# A minibinder against an endonuclease domain-containing protein

The target was an endonuclease domain-containing protein from an unclassified *Mesoflavibacter*, possibly a single domain of it: MYRKRIHSKTELKGLRAELRQSLTPAEAFLWSHLKAKQFHDLRFNRQHSIGYYIVDFYCAKLKLIIELDGEVHNNAVQAEKDQLRTNYLNSLGYTVIRFENKMVFDNLTSVFRSLEEYIS

The starting binder had 64 residues: QSKELFTPKEMEKIAKKLLKKGGSGISVLKYLYKQMEDAKNPIDRENAHRLFFAQFEMMEAADQ

This is the structural model for those sequences.
Amino acid sequence: MYRKRIHSKTELKGLRAELRQSLTPAEAFLWSHLKAKQFHDLRFNRQHSIGYYIVDFYCAKLKLIIELDGEVHNNAVQAEKDQLRTNYLNSLGYTVIRFENKMVFDNLTSVFRSLEEYIS
Amino acid sequence: QSKELFTPKEMEKIAKKLLKKGGSGISVLKYLYKQMEDAKNPIDRENAHRLFFAQFEMMEAADQ
């Protein structure tokens, strides 16, 4: 029985590049619940372009943008950048709601409750 | 102790075992996220990350 040697560096490089470009774990987890209109029959798109930004999730019907952040910011520069981004998107008529990545895994019910406030 | 990154075949085998034990793809994703958070070294964290996305990709393919 011959055993095929895997050239792991090249194969892994392609896989890592795809994962880096597409989603974080929290984004993948939330997408698993939003895709295919599973959430209130609303269509969400992931990694959608709006103006100068690519947003994590977008619902056109509600003009709602969802963004997932890694940590609460201890950095004033990053907080300012987030606010400038939000102000820009708001000026185009979009609503931006942000969640910490950890909340998506630890309290998805709260995430959904927050999103439901925009469905009426 | 030094550990190795999982090969694609090892990932597939492990993902199938986790699905049997976890009962659903969503439960497996939550478990693997926990393993990433709790990992005590970069290799264990990377392996958990790889398994997470292997499971996620299987779920995406199944929805086609």

The site centred on a largely nonpolar surface formed by target L23, T24, P25, A28, F29, W31 and F105, bordered by S32, H33 and the charged K35. The binder covered it with its second and third helices. All structures and binding changes came from computational modelling, not from measurement. Each candidate was made from, and compared with, the incumbent, the best design up to that point.

## The surface around target P25 and F29

The L29T+F53Q+D63W candidate was predicted to be far less able to bind. In the binder, L29 had rested on target F29, F53 had covered target L23, T24, P25 and A28, and D63 had paired with target K35. No reliable pose emerged, but trading two hydrophobes for polar groups while removing a charge plausibly cost both burial and attraction.

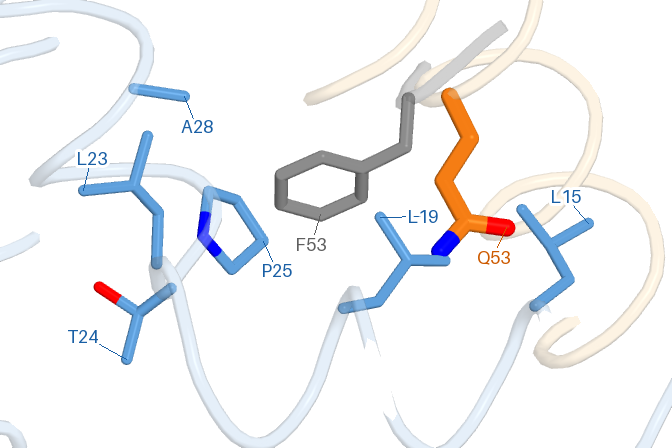
F53Q beside target L23, T24, P25 and A28, with the old side chain gray, the new one orange and target residues blue. Dashes in these pictures mark polar contacts in a single prediction; only those that persist from model to model count as bonds in the text.

M11W+K30W+H49F+R50L greatly weakened computed binding. Binder K30 had leaned on target F29 and H49 had grazed target P25, while the other two had no steady contact. The more hydrophobic candidate could not be placed with confidence, and those sparse contacts did not explain why.

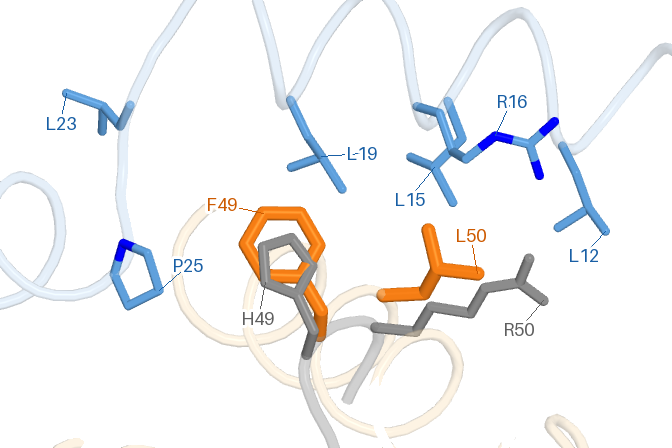
H49F+R50L near target R16, L19, L23 and P25.

Swapping in L29M+Y33K+E46Q+D63N gave a far weaker predicted binder, with no settled pose. Lysine replaced the ring that had met target F105, and asparagine could not reproduce the salt bridge to target K35. Either loss may have mattered.

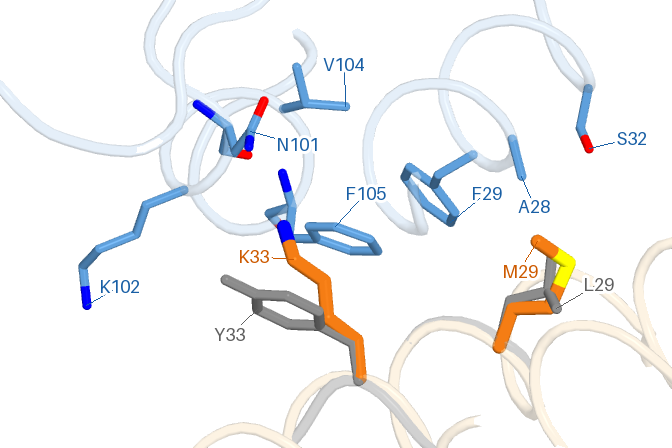
Y33K+L29M near target F29, K102 and F105.

Y33N+R50E+F53M+E60K was expected to leave the binder much less able to bind, and its placement was uncertain. The rings facing target F105 and P25 were removed. Binder E60 had hydrogen-bonded to target W31 and paired with target K35, which a lysine would probably repel.

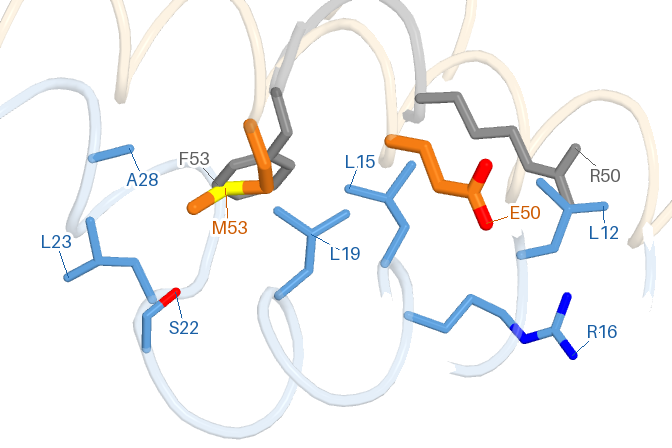
F53M+R50E near target R16, L19, L23 and A28.

I26L+F52W+F53Y sharply reduced modelled binding. Binder I26 had touched target F29, S32 and H33, while F52 had nestled among target P25, A28 and F105. These chemically conservative changes yielded no dependable pose, perhaps because the larger, more polar rings fitted that surface poorly.

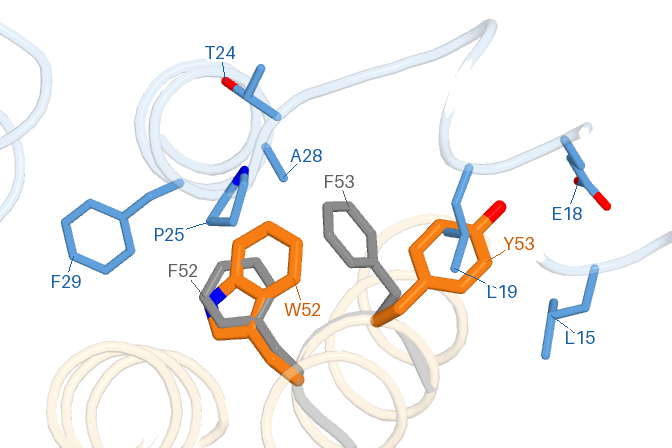
F53Y+F52W near target T24, P25, A28 and F29.

## The edge at target W31 and K35

Introducing T7V+M36F+F56W+E57Y made a far weaker binder in the prediction. Binder M36 had lain against target P25, and F56 against target L23, A28 and W31; the other two lacked steady contacts. Crowding by the larger side chains was possible, though the pose was too uncertain to show it.

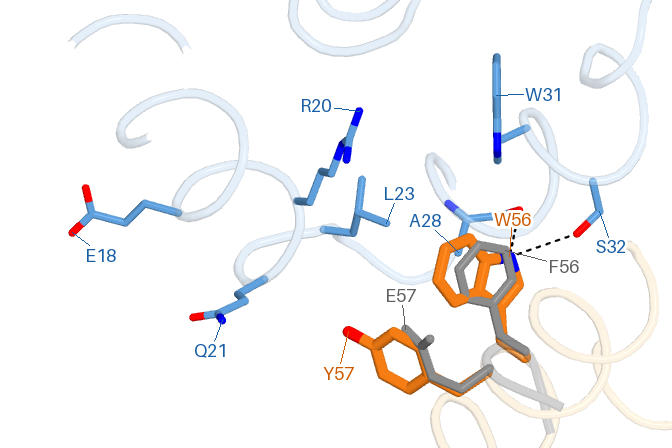
F56W+E57Y near target R20, L23, A28 and W31.

The M11F+E46I+E60F candidate was predicted to bind far less well and found no convincing pose. Of these binder residues, only E60 had steadily engaged the target. Phenylalanine could neither replace its hydrogen bond with target W31 nor pair with K35, a likely cost, although the other mutations could have disturbed the binder itself.

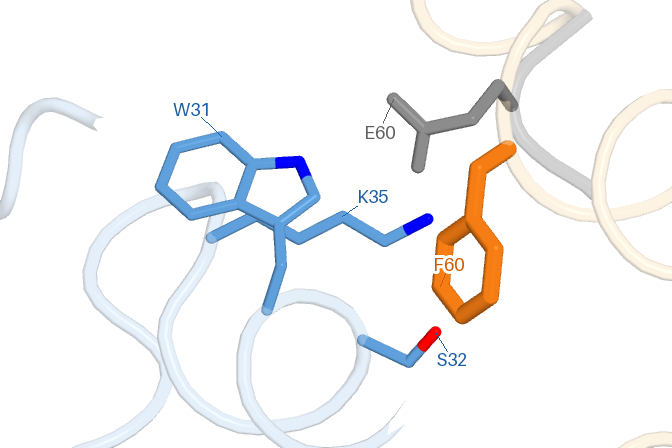
E60F beside target W31, S32 and K35.

P8Y+Y33F+F56I+E60W severely weakened computed binding and left the new contacts unresolved. The carboxylate serving target W31 and K35 was again removed, now together with the binder's ring at position 56. Tryptophan's added nonpolar surface apparently did not compensate.

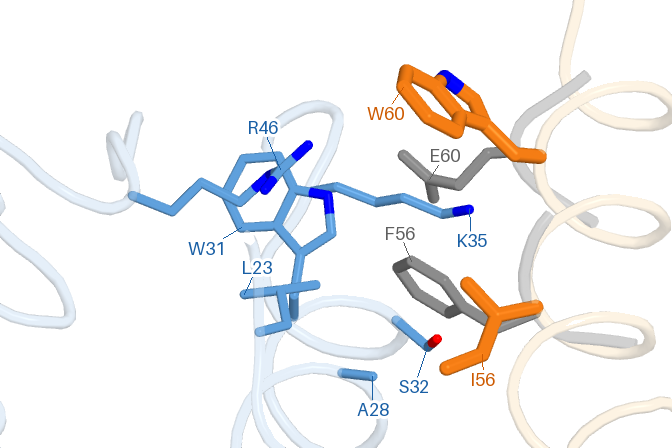
F56I+E60W near target L23, A28, W31 and K35.

Swapping in R50M+F52L+E60Y produced a much weaker predicted binder that lacked a trustworthy pose. Leucine offered less surface to target P25, A28 and F105, and tyrosine offered no charge to target K35. Both could have contributed.

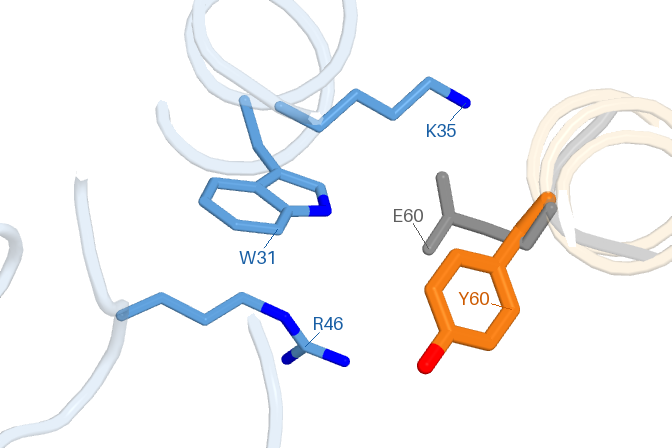
E60Y beside target W31, K35 and R46.

## From target H33 across the nonpolar centre

I26T+R50E+D63E was expected to leave the binder less able to bind, a plain rather than drastic loss. Binder T26 retained only target H33, E50 brushed target R20, and E63 scarcely reached target K35, losing the salt bridge despite keeping the charge. Elsewhere, binder K30 gained a hydrogen bond to the target's F105 backbone, and F53 exchanged target T24 for R20. The broken ion pair may have outweighed the gains.

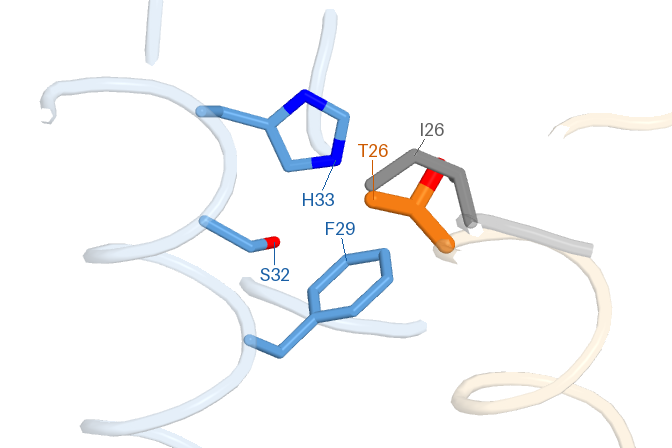
I26T beside target F29, S32 and H33.

T7N+M36L+F53L greatly lowered modelled binding. Binder T7 lay in a loop without steady target contact, but M36 and F53 had both enclosed target P25. No clear pose remained, suggesting that hydrophobicity alone did not preserve the fit in this combination.

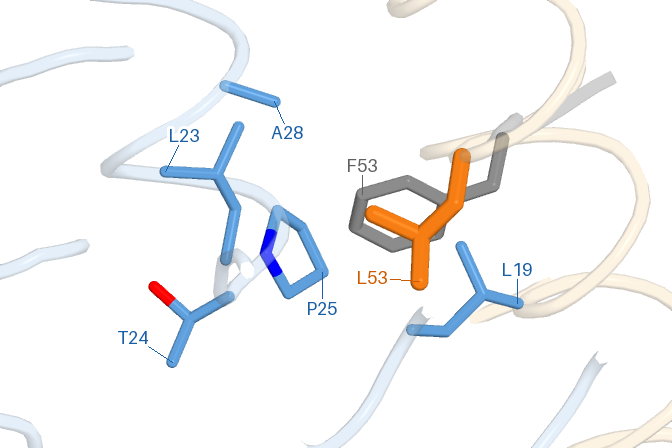
F53L beside target L23, T24, P25 and A28.

Introducing Y33P+E37I+F52Y gave a far weaker predicted binder of uncertain placement. Proline removed the ring against target F105 and may have distorted the second helix, while binder Y52 brought a hydroxyl to a nonpolar contact. Binder E37 had only grazed target K102.

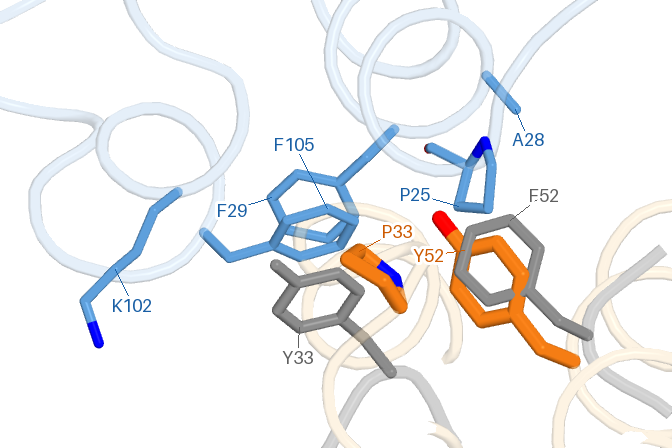
F52Y+Y33P near target P25, A28 and F105.

The I26H+Y33W+F52L candidate was computed to be far less able to bind. Of the two binder rings meeting target F105, one grew and the other became aliphatic, while histidine replaced the isoleucine beside target H33. Without a secure pose, a mismatch of shape remained an inference.

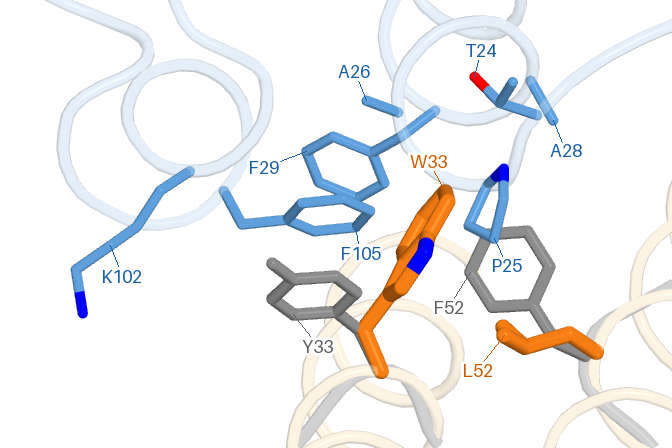
Y33W+F52L near target P25, A28, F29 and F105.

L5Y+L29Q+Y33F+H49F sharply weakened predicted binding and gave no reliable arrangement. A ring remained available for target F105, but polar glutamine replaced the leucine against target F29, one plausible liability. Binder L5 and H49 had contributed little or no contact.

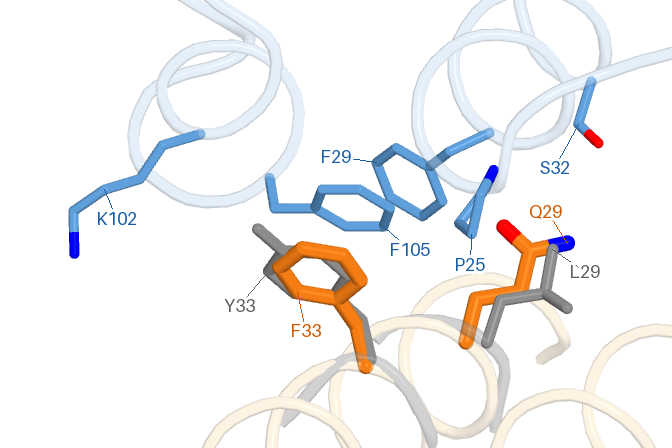
Y33F+L29Q near target P25, F29 and F105.

Swapping in L29M+K30F+R50N+F53L left an about equally good predicted binder, in a shifted pose. Binder M29 reached target A28 as well as F29, and F30 met target F29 and F105. Binder L53 left the P25 patch for target R16 and R20, and that R20 gained a hydrogen bond from binder N50 and a salt bridge from E46. Target D106 paired with binder K34 but lay near the like-charged E37. The new contacts seemingly offset the losses, and the starting design remained the incumbent.

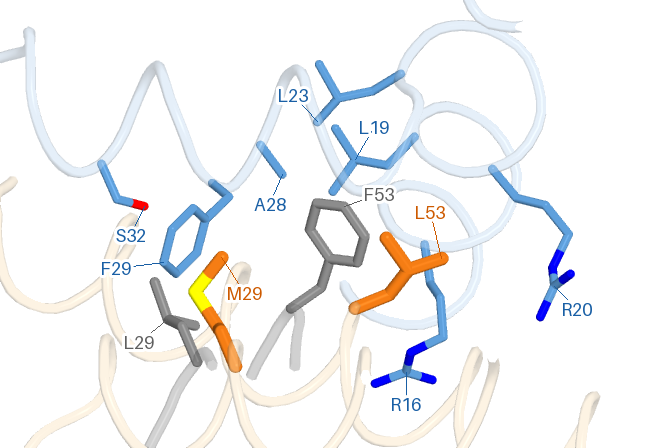
F53L+L29M near target R16, R20, A28 and F29.

The P8D+I26P+H49Y+E57N candidate was predicted to be better able to bind, and became the incumbent. Binder Y49 settled against target P25, which histidine had only skimmed; P26 kept just target H33, and D8 and N57 made no steady contacts. Aromatic faces suit proline rings, making Y49 an attractive explanation, but it was never tested alone, and H49F had appeared in two unsuccessful combinations.

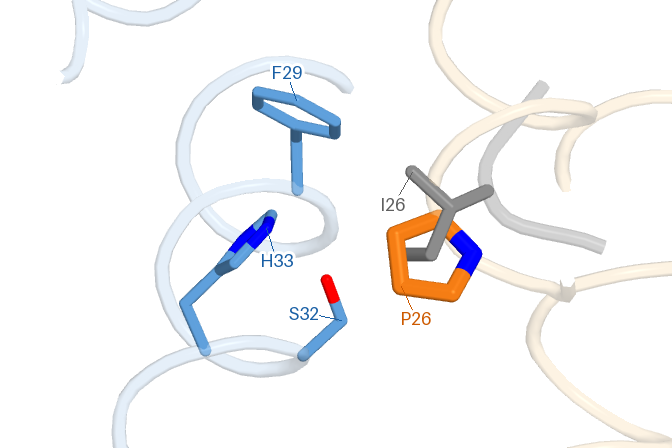
I26P beside target F29, S32 and H33.

## Target F105 and its surroundings

M11L+K34Y+D38A strengthened computed binding, and all three mutations joined the incumbent. Binder K34 had lacked a steady partner, whereas Y34 hydrogen-bonded to the target's F105 backbone and to D106. A hydroxyl held out on a rigid ring probably suited this polar rim. Binder L11 and A38 made no lasting contact, though indirect effects were possible.

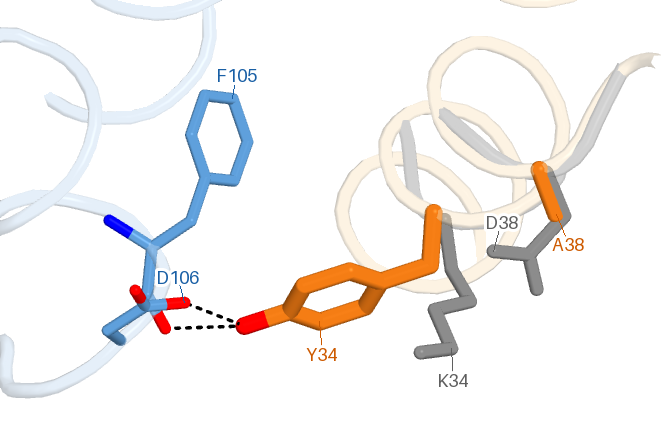
K34Y+D38A with target F105 and D106.

Introducing P26R+L29F+Y33R+F52Y made a far weaker predicted binder with no dependable pose. The original residues had all packed against the target, collectively covering its H33, F29, F105, P25 and A28. Two new charges and two bulkier side chains probably disrupted that fit.

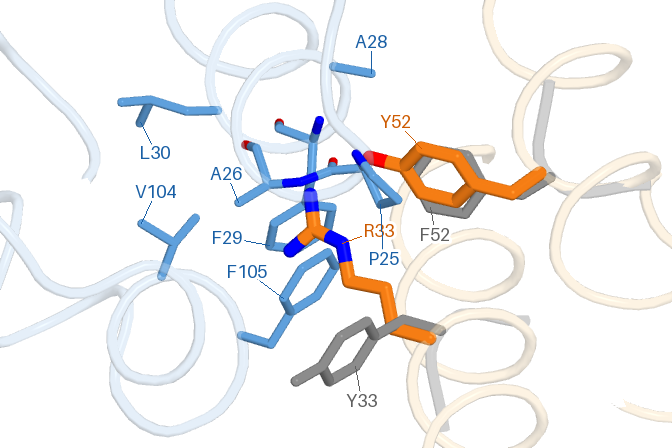
F52Y+Y33R near target P25, A28, F29 and F105.

K30V+R50Y+F56V was expected to leave the binder far less able to bind. In the incumbent, K30 lay along target F29 and F105 and hydrogen-bonded to the latter's backbone, F56 covered target L23, A28 and W31, and R50 had no steady partner. The new pose was unresolved, but short valines, which also favor helices less, probably could not span either gap.

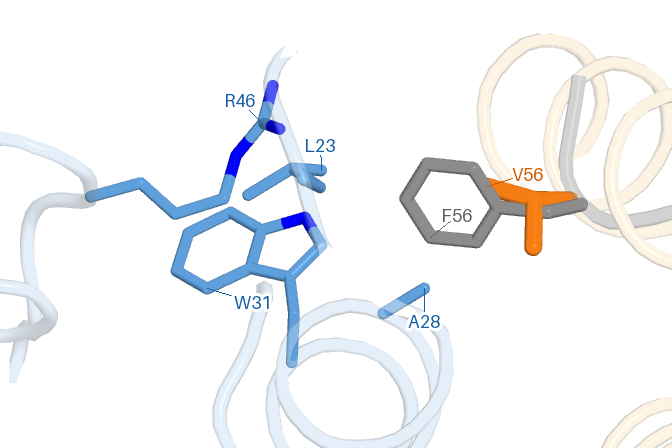
F56V near target L23, A28, W31 and R46.

## The whole interface

The best design carried P8D+M11L+I26P+K34Y+D38A+H49Y+E57N. Its interface was modelled with confidence, and it was predicted to bind far better than the start.

Its sequence was: QSKELFTDKELEKIAKKLLKKGGSGPSVLKYLYYQMEAAKNPIDRENAYRLFFAQFNMMEAADQ

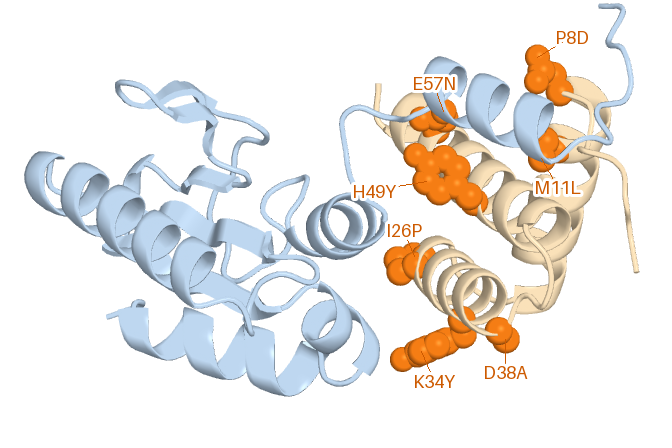
The final complex, with the target pale blue, the binder pale orange and side chains that differ from the start as orange spheres.

The predictions favored a closely fitted nonpolar centre: binder F52, F53 and F56 over the target's L23 to W31 stretch, M36 against target P25, L29 against target F29, and Y33 against target F105. Around it they favored acidic E60 for target W31, K35 and R46, the short D63 for target K35, and a long K30 reaching the target's F105 backbone. Gains accompanied tyrosines added at the margins, Y49 on target P25 and Y34 at target F105 and D106, while binder position 26 could manage with less contact.

The predictions disfavored combinations that removed the binder's acids near target K35, or that resized its central hydrophobes or made them polar. The one such candidate that broke even shifted its pose and found new partners. Because mutations always came in groups, these were patterns rather than single-residue rules, and they favored keeping the centre intact while adding contacts at its rim.